# Mutating a nanobody against a DUF5655 domain-containing protein

The target was a bacterial DUF5655 domain-containing protein: MGNHVEIETFIDQWPESSNGCQAVFSRLYDFLKRLSGTRIEFHARPGITYSLRGVPQNDSHYPLFVMIDVIDDQPRWLSVCFYEQLVNDAEGRGDTVPGGLLGEDGLCFDVESEDEELIHYLMQLIAEACEAVGE

The starting nanobody, numbered sequentially along its chain, was: QVQLAETGGGLVQPGGARTLSCAASESFNNFYIVGWYRQAPGKPRELVAEILGKSFKNYGDSLKGRFTISRDNAANTVNLQMNNLAPEDTALYYCNAGVYVSSGLEEYWGQGTQVTVSS

Folding the sequences together gives this model.
């Protein structure tokens, strides 16, 4: 039993927007669901943020391997964060955000449109983080 | 457009091994997901193994350990090593590749290669 119905309802009820972030969030959620050995958490703070989190099923030093936050601005946009130890940001596209990941520094990526190259890059990092967190 | 071609099927004795190979008309690095499915007569198609991103691997239930998926970037192939084959492994095996687009997962399939484990 998971919160998948809640997440799917959240996606369906996304306010109308031209930036494509609903589709990006949906694509990242579908990808995250495919990663074996993980659990998905969803933490809603309406009007502020909605946090989609990839969590290892087994105990790990890290409480999550990725946090995908919907920032409830107009229009909505996404902040995708990793612990920098779990990924290799070889192209230097992320920004370190002090305290941005559950009180620790996060390596974060802003997603404000359907940028296919960035989405592909992020999916690679998500898979890498998922593998690394399980080691 | 994207074409996937499976090879390596055939008849094999119980306990035997077989390697399936999938070639693609373009680089496998263009896809978010590459993998193998199978379908036995009268049963739904099921996941055998897949690679997400560069190296993350999923396997179907009870197949990890007996089946190993790998990517050969130099040959541009995705390979499935199957060991200790049993009659229940008899199926048509399909190569699969996918990309995530705005409308969801866009998938490409090969025509399949038959693996038959005799009794």
């Amino acid at each position: 039993m998971g919160n998948h119905v809640e997440i799917e309802t959240f996606i369906d009820q996304w306010p109308e927007s031209s930036n494509g972030c609903q589709a990006v969030f949906s694509r990242l959620y579908d990808f995250l669901k495919r990663l074996s050995g993980t659990r998905i958490e969803f933490h809603a703070r309406p009007g502020i943020t909605y946090s989609l989190r990839g969590v290892p099923q087994n105990d790990s030093h890290y409480p999550l391997f990725v946090m995908i936050d919907v920032i409830d601005d107009q229009p909505r946009w996404l902040s995708v964060c990793f612990y920098e130890q779990l990924v290799n940001d070889a192209e230097g596209r992320g920004d370190t955000v002090p305290g941005g990941l559950l009180g620790e520094d996060g390596l974060c990526f802003d997603v404000e449109s359907e940028d296919e190259e960035l989405i592909h890059y992020l999916m690679q990092l998500i898979a890498e983080a998922c593998e690394a967190v399980g080691e | 457009q994207v074409q996937l071609a499976e090879t390596g099927g055939g008849l094999v004795q119980p306990g035997g091994a077989r390697t399936l190979s999938c070639a693609a008309s373009e680089s496998f690095n263009n896809f978010y997901i590459v993998g193998w499915y199978r379908q036995a007569p009268g049963k739904p198609r099921e996941l055998v193994a897949e690679i997400l991103g560069k190296s993350f691997k999923n396997y179907g239930d009870s197949l990890k350990g007996r089946f190993t998926i790998s990517r050969d970037n130099a040959a541009n192939t995705v390979n499935l090593q199957m060991n200790n084959l049993a009659p229940e492994d008899t199926a048509l095996y399909y190569c699969n590749a996918g990309v995530y687009v705005s409308s969801g997962l866009e998938e490409y399939w090969g025509q399949g290669t038959q693996v038959t484990v005799s009794s």

All structures and effects described here were predicted by computation and judged at the interface, not measured.

## Design 1: E50Y + L105F

In the starting nanobody, which served as the reference, E50 in CDR2 formed a salt bridge with target R34, and L105 in CDR3 grazed the same arginine. With both mutated, predicted binding was far weaker, and the nanobody could not be placed reliably. Tyrosine removed a complementary charge and added bulk, a plausible cause, although L105F may have contributed.

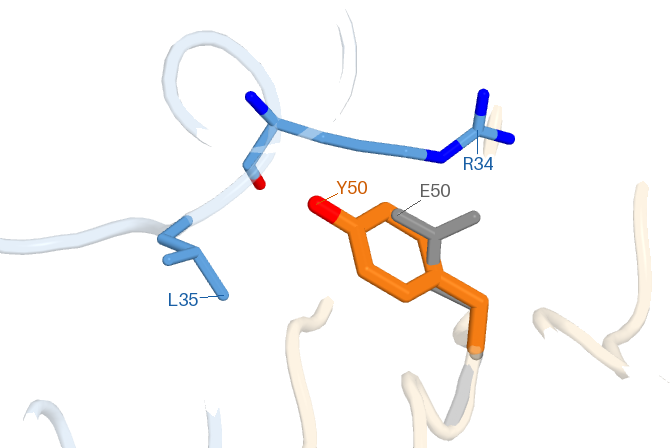
E50Y near target R34 and L35, with the variant laid onto the earlier design's pose (old side chain gray, new one orange, target residues blue). These views use one predicted model apiece and draw its polar contacts as dashes; the discussion ignores those that don't recur across predictions.

## Design 2: S55P

S55 in CDR2 made a hydrogen bond to target E131. The proline variant was predicted to bind much worse and had no dependable binding geometry. Proline has neither a hydroxyl nor a backbone NH to donate to a carboxylate, and its ring may also have distorted the loop.

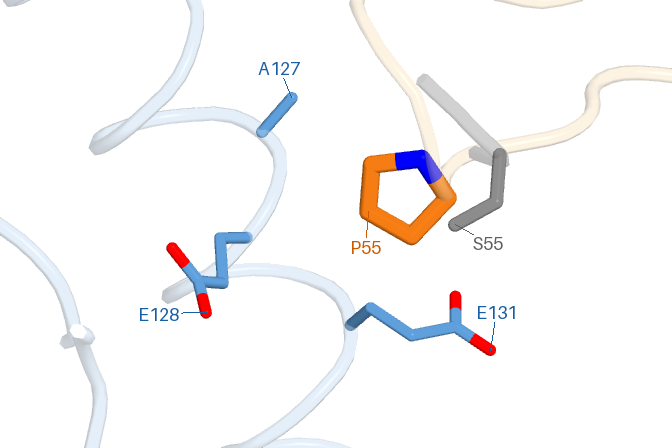
S55P with target A127, E128 and E131.

## Design 3: N58S + L105P

N58 in CDR2 hydrogen-bonded to the backbone of target R34 and S36, and to the S36 side chain, while binder L105 lay at the edge of R34. This pair gave a far poorer predicted binder, with its placement uncertain. Serine may have been too short to reach the target backbone, or proline may have disturbed CDR3.

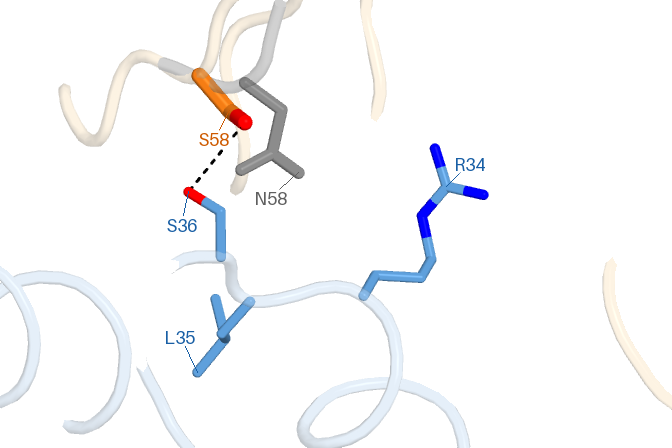
N58S with target R34, L35 and S36.

## Design 4: N29L + K54L

N29 in CDR1 only brushed target H120, and K54 in CDR2 made a backbone hydrogen bond to target Q124. Predicted binding was stronger, and this design became the reference. Both leucines touched those same partners only lightly, and the hydrogen bond was gone, so the contacts did not explain the gain.

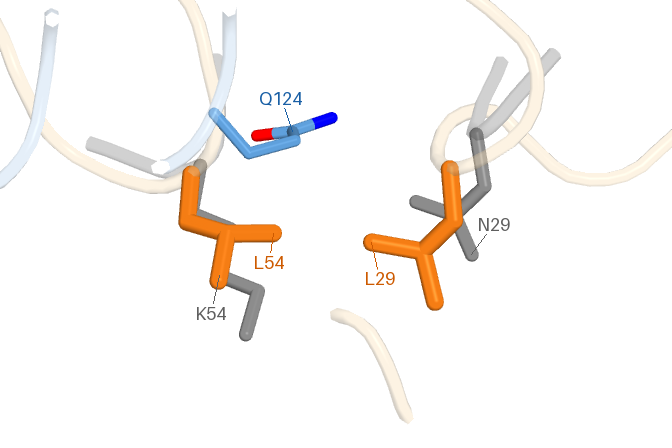
N29L + K54L, with target Q124 drawn.

## Design 5: F56L + E106R

F56 in CDR2 rested against target L35, S36, C130 and E131, whereas E106 in CDR3 had no lasting contact with the target. The double mutant was predicted to bind far worse, and no trustworthy complex emerged. Either the smaller side chain at 56 or the charge reversal at 106, on a binder facing target R27 and R34, could have been responsible.

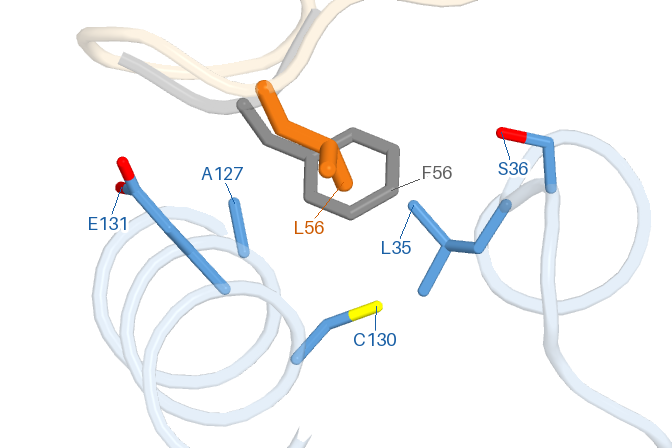
F56L with target L35, S36, A127, C130 and E131.

## Design 6: F56L + N58Q

F56, lying against target L35, S36, C130 and E131, was now mutated together with N58, the hydrogen-bond partner of target R34 and S36. The result was a much better predicted binder and the new reference.

L56 sat against A127, C130 and E131 on the target helix. Q58 kept the hydrogen bonds and added packing against L35 and S36. Elsewhere, binder L29 gained a backbone hydrogen bond to H120 and Y100 gained contact with D30, while L52 lost contact with L35. The longer glutamine may have covered surface that phenylalanine vacated, though neither mutation was tested alone. Design 5 therefore probably reflected E106R, or a need for Q58 alongside L56.

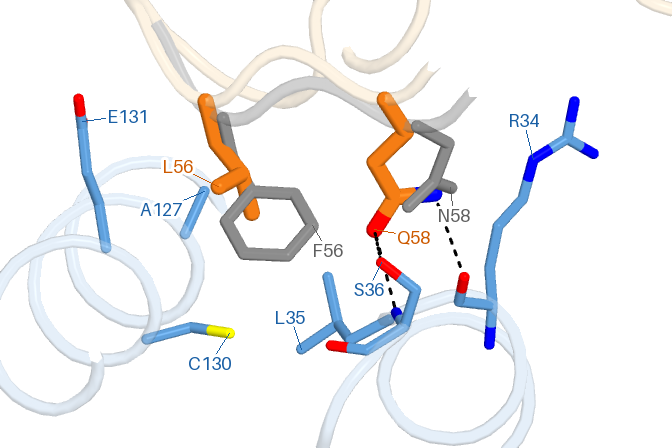
F56L + N58Q with target R34, L35, S36, A127, C130 and E131.

## Design 7: V101Y + S102V

In CDR3, V101 skimmed target R27, and S102 skimmed A23 and R27. Predicted binding became far weaker. Y101 still hardly met R27, and V102 added only a faint contact with E114. Such small differences did not account for the drop; the larger side chains may have altered the loop's preferred shape.

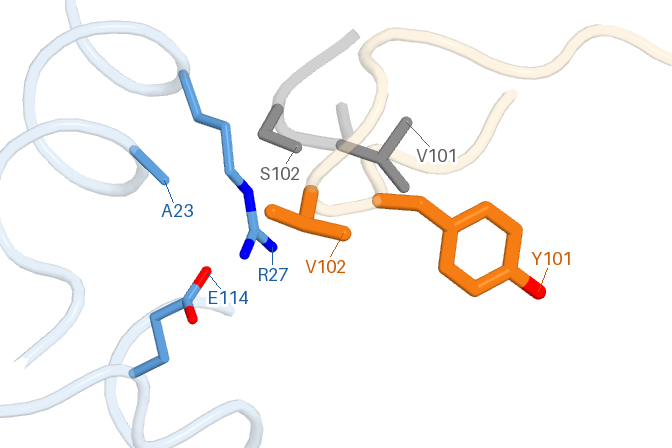
V101Y + S102V with target A23, R27 and E114.

## Design 8: Y100N

Y100 in CDR3 made a backbone hydrogen bond to target R27 and lay against target D30, F31 and M123. Asparagine here gave a poorer predicted binder. N100 kept the backbone bond and the M123 contact, and added hydrogen bonding and packing with R27, but lost D30 and F31. The new polar interaction apparently could not replace a larger side chain covering that partly hydrophobic patch.

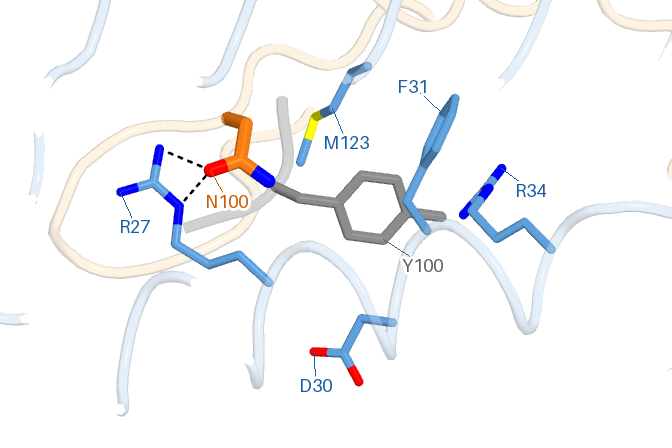
Y100N with target R27, D30, F31, R34 and M123.

## Design 9: Y32N

Y32 in CDR1 leaned on target H120 and M123. With asparagine, the nanobody was predicted to bind much better, and it became the reference. N32 kept the M123 contact, reached target F31 and hydrogen-bonded to H120. The compact amide probably fitted between the target helices more comfortably than the ring, while offering the histidine a polar partner.

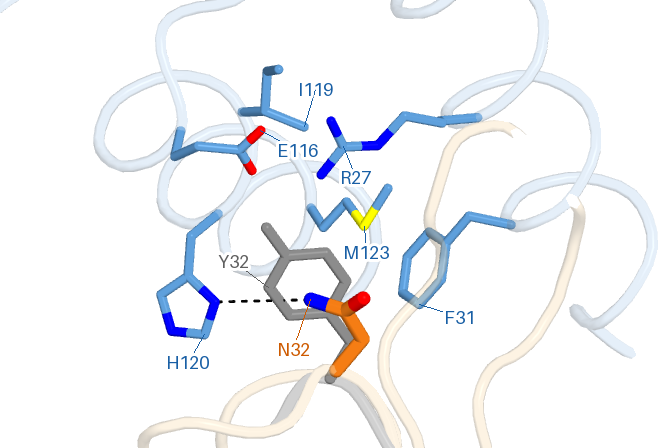
Y32N with target R27, F31, E116, I119, H120 and M123.

## Design 10: F31Y + L52Y

The binder's F31, in CDR1, had only marginal contact with target H120, and L52 in CDR2 nestled against target F31 and R34. Predicted binding was weaker with the two tyrosines. Y31 remained peripheral. Y52 added contact with L35 and a hydrogen bond to R34, but binder N32 lost its contact with target F31. A ring at 52 may have crowded the interface despite its extra contacts, although F31Y could not be excluded.

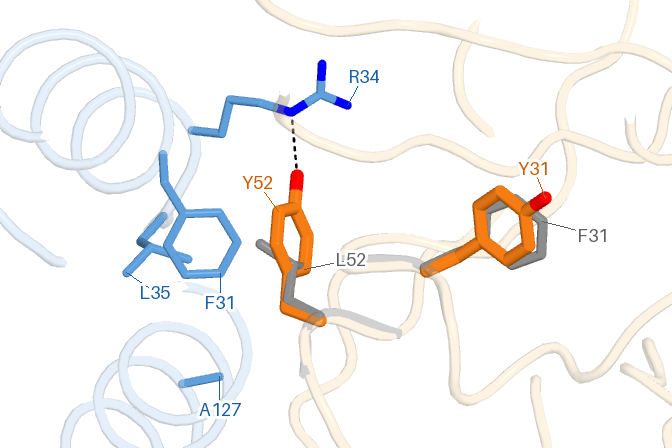
F31Y + L52Y with target F31, R34, L35 and A127.

## Design 11: Y100L

Binder Y100, bonded through its backbone to target R27 and covering D30, F31 and M123, was changed to leucine. Predicted binding was essentially unchanged, so the reference stayed. L100 reproduced all those interactions, although binder N32 no longer touched target F31. Together with design 8, this suggested that position 100 needed hydrophobic bulk more than a ring or hydroxyl.

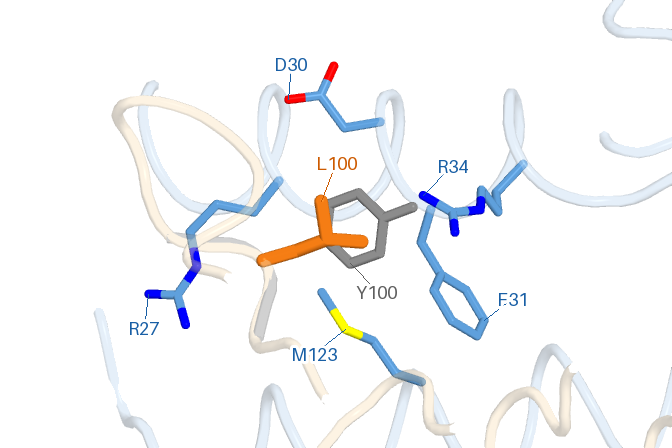
Y100L with target R27, D30, F31, R34 and M123.

## Design 12: S102T

S102 in CDR3 made glancing contacts with target A23, R27 and E114. The threonine variant was predicted to bind about as well as the reference and was not carried forward. T102 settled against A23 and hydrogen-bonded to E114. At this probably exposed edge, such a bond may merely have replaced one with water.

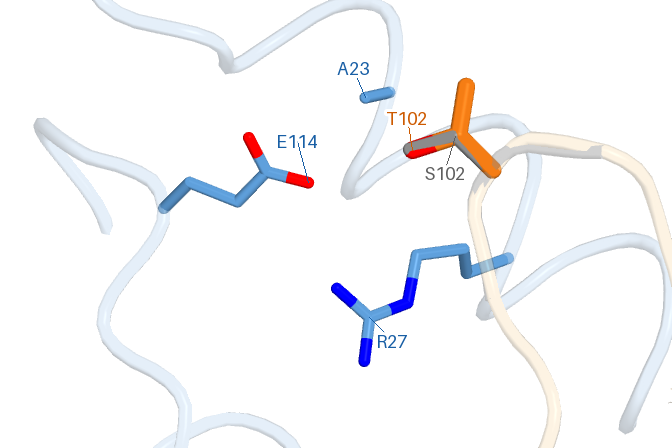
S102T with target A23, R27 and E114.

## Design 13: E50A + Y100L

Binder E50 held the salt bridge to target R34, and Y100 contacted target R27, D30, F31 and M123. This combination was predicted to bind worse. L100 preserved the tyrosine's contacts, but A50 no longer engaged the target, and framework Y37 lost its hydrogen bond to R34. Binder L105 gained packing against R34, while N32 again lost target F31. Because Y100L alone had been neutral, the loss pointed to E50A and the dismantled polar network around the arginine.

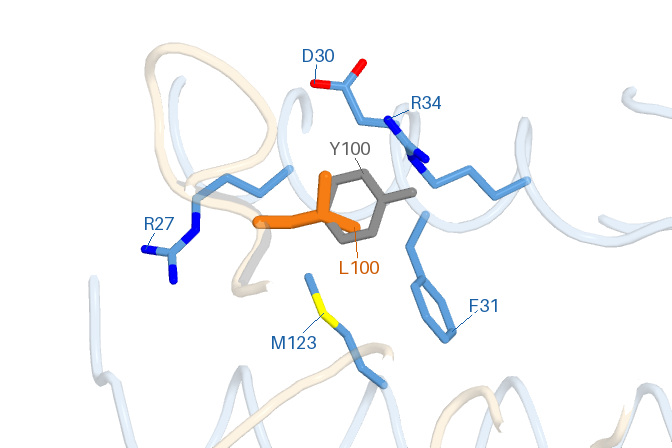
Y100L with target R27, D30, F31, R34 and M123.

## Design 14: L52W

Binder L52 sat against target F31 and R34. Tryptophan made a far poorer predicted binder, for which no convincing arrangement was found. The indole was probably too large for this space, consistent with the milder setback in the design containing Y52.

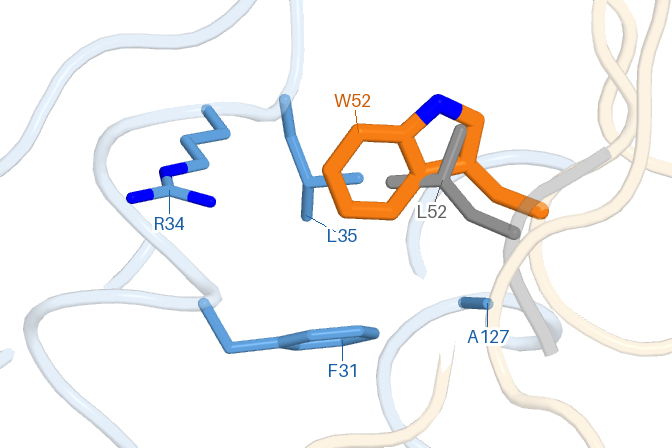
L52W with target F31, R34, L35 and A127.

## Design 15: Q58H + Y100E

Binder Q58 hydrogen-bonded to target R34 and S36 and lay along L35 and S36, while Y100 bonded to R27 and covered D30, F31 and M123. Predicted binding was much weaker, and the complex was too uncertain to assign contacts. Histidine may not have matched the amide's geometry, and glutamate would have put a negative charge beside D30 and a hydrophobic patch. Either could have sufficed.

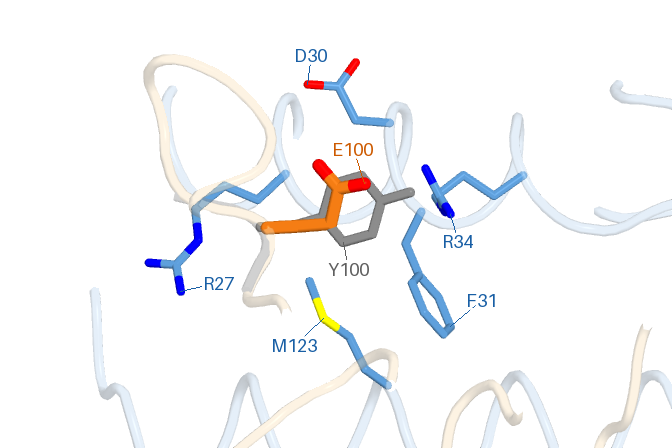
Y100E with target R27, D30, F31, R34 and M123.

## Design 16: F31S + Y100W

Binder F31 just reached target H120, and Y100 engaged target R27, D30, F31 and M123. Mutating both left predicted binding about the same, and the reference was retained. S31 stayed at the margin. W100 kept R27, D30 and F31 but exchanged M123 for R34, and binder N32 lost contact with target F31. Both positions appeared tolerant of these mutations, unless opposing effects cancelled.

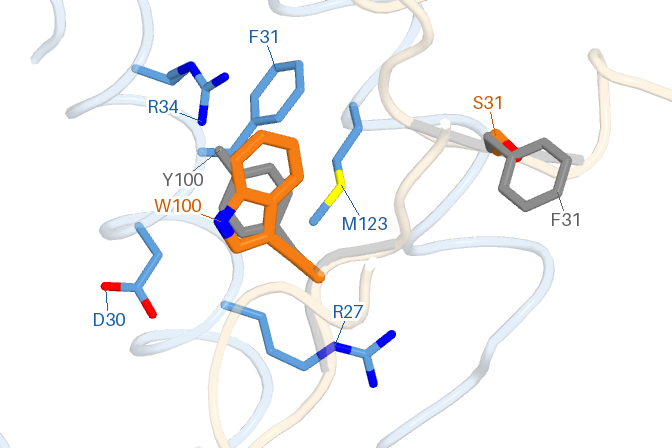
F31S + Y100W with target R27, D30, F31, R34 and M123.

## The final design and what the target wants

Design 9 was the best overall, carrying N29L + Y32N + K54L + F56L + N58Q. It had a confidently modelled interface and was predicted to bind far better than the starting nanobody.

Its sequence was: QVQLAETGGGLVQPGGARTLSCAASESFLNFNIVGWYRQAPGKPRELVAEILGLSLKQYGDSLKGRFTISRDNAANTVNLQMNNLAPEDTALYYCNAGVYVSSGLEEYWGQGTQVTVSS

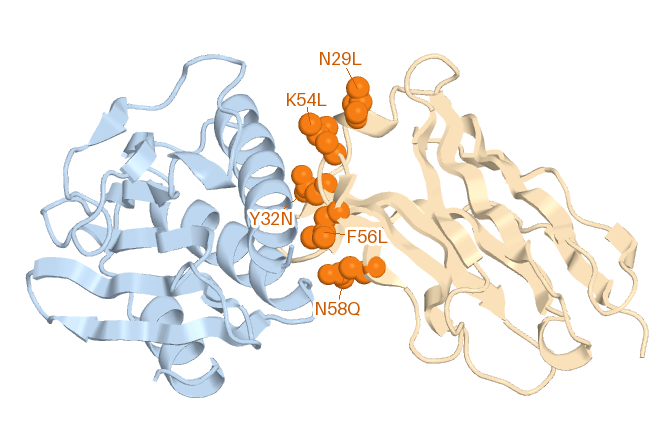
The whole final complex, with the target pale blue, the binder pale orange and side chains that differ from the start as orange spheres.

The predictions favored surrounding target R34 with an acidic residue at binder position 50, a hydrogen bond from Y37, and packing from I33 and a moderately sized L52. Along the target's other helix, they favored a small amide at 32 for H120 and M123, and retaining serine at 55 for E131. L56 and Q58 were favored as a pair, with leucine against A127, C130 and E131 and glutamine bonding to the backbone of R34 and S36. L29 and L54 were likewise supported only together.

At binder position 100, the predictions favored a sizeable hydrophobic side chain over target D30 and F31, with tyrosine, leucine and apparently tryptophan all serving. They argued against alanine at 50, tryptophan at 52, proline at 55 and asparagine at 100. Evidence from paired mutations also urged caution with serine or histidine at 58, glutamate at 100, arginine at 106 and added bulk at 101 and 102. Additional hydrogen bonds alone did not ensure stronger predicted binding.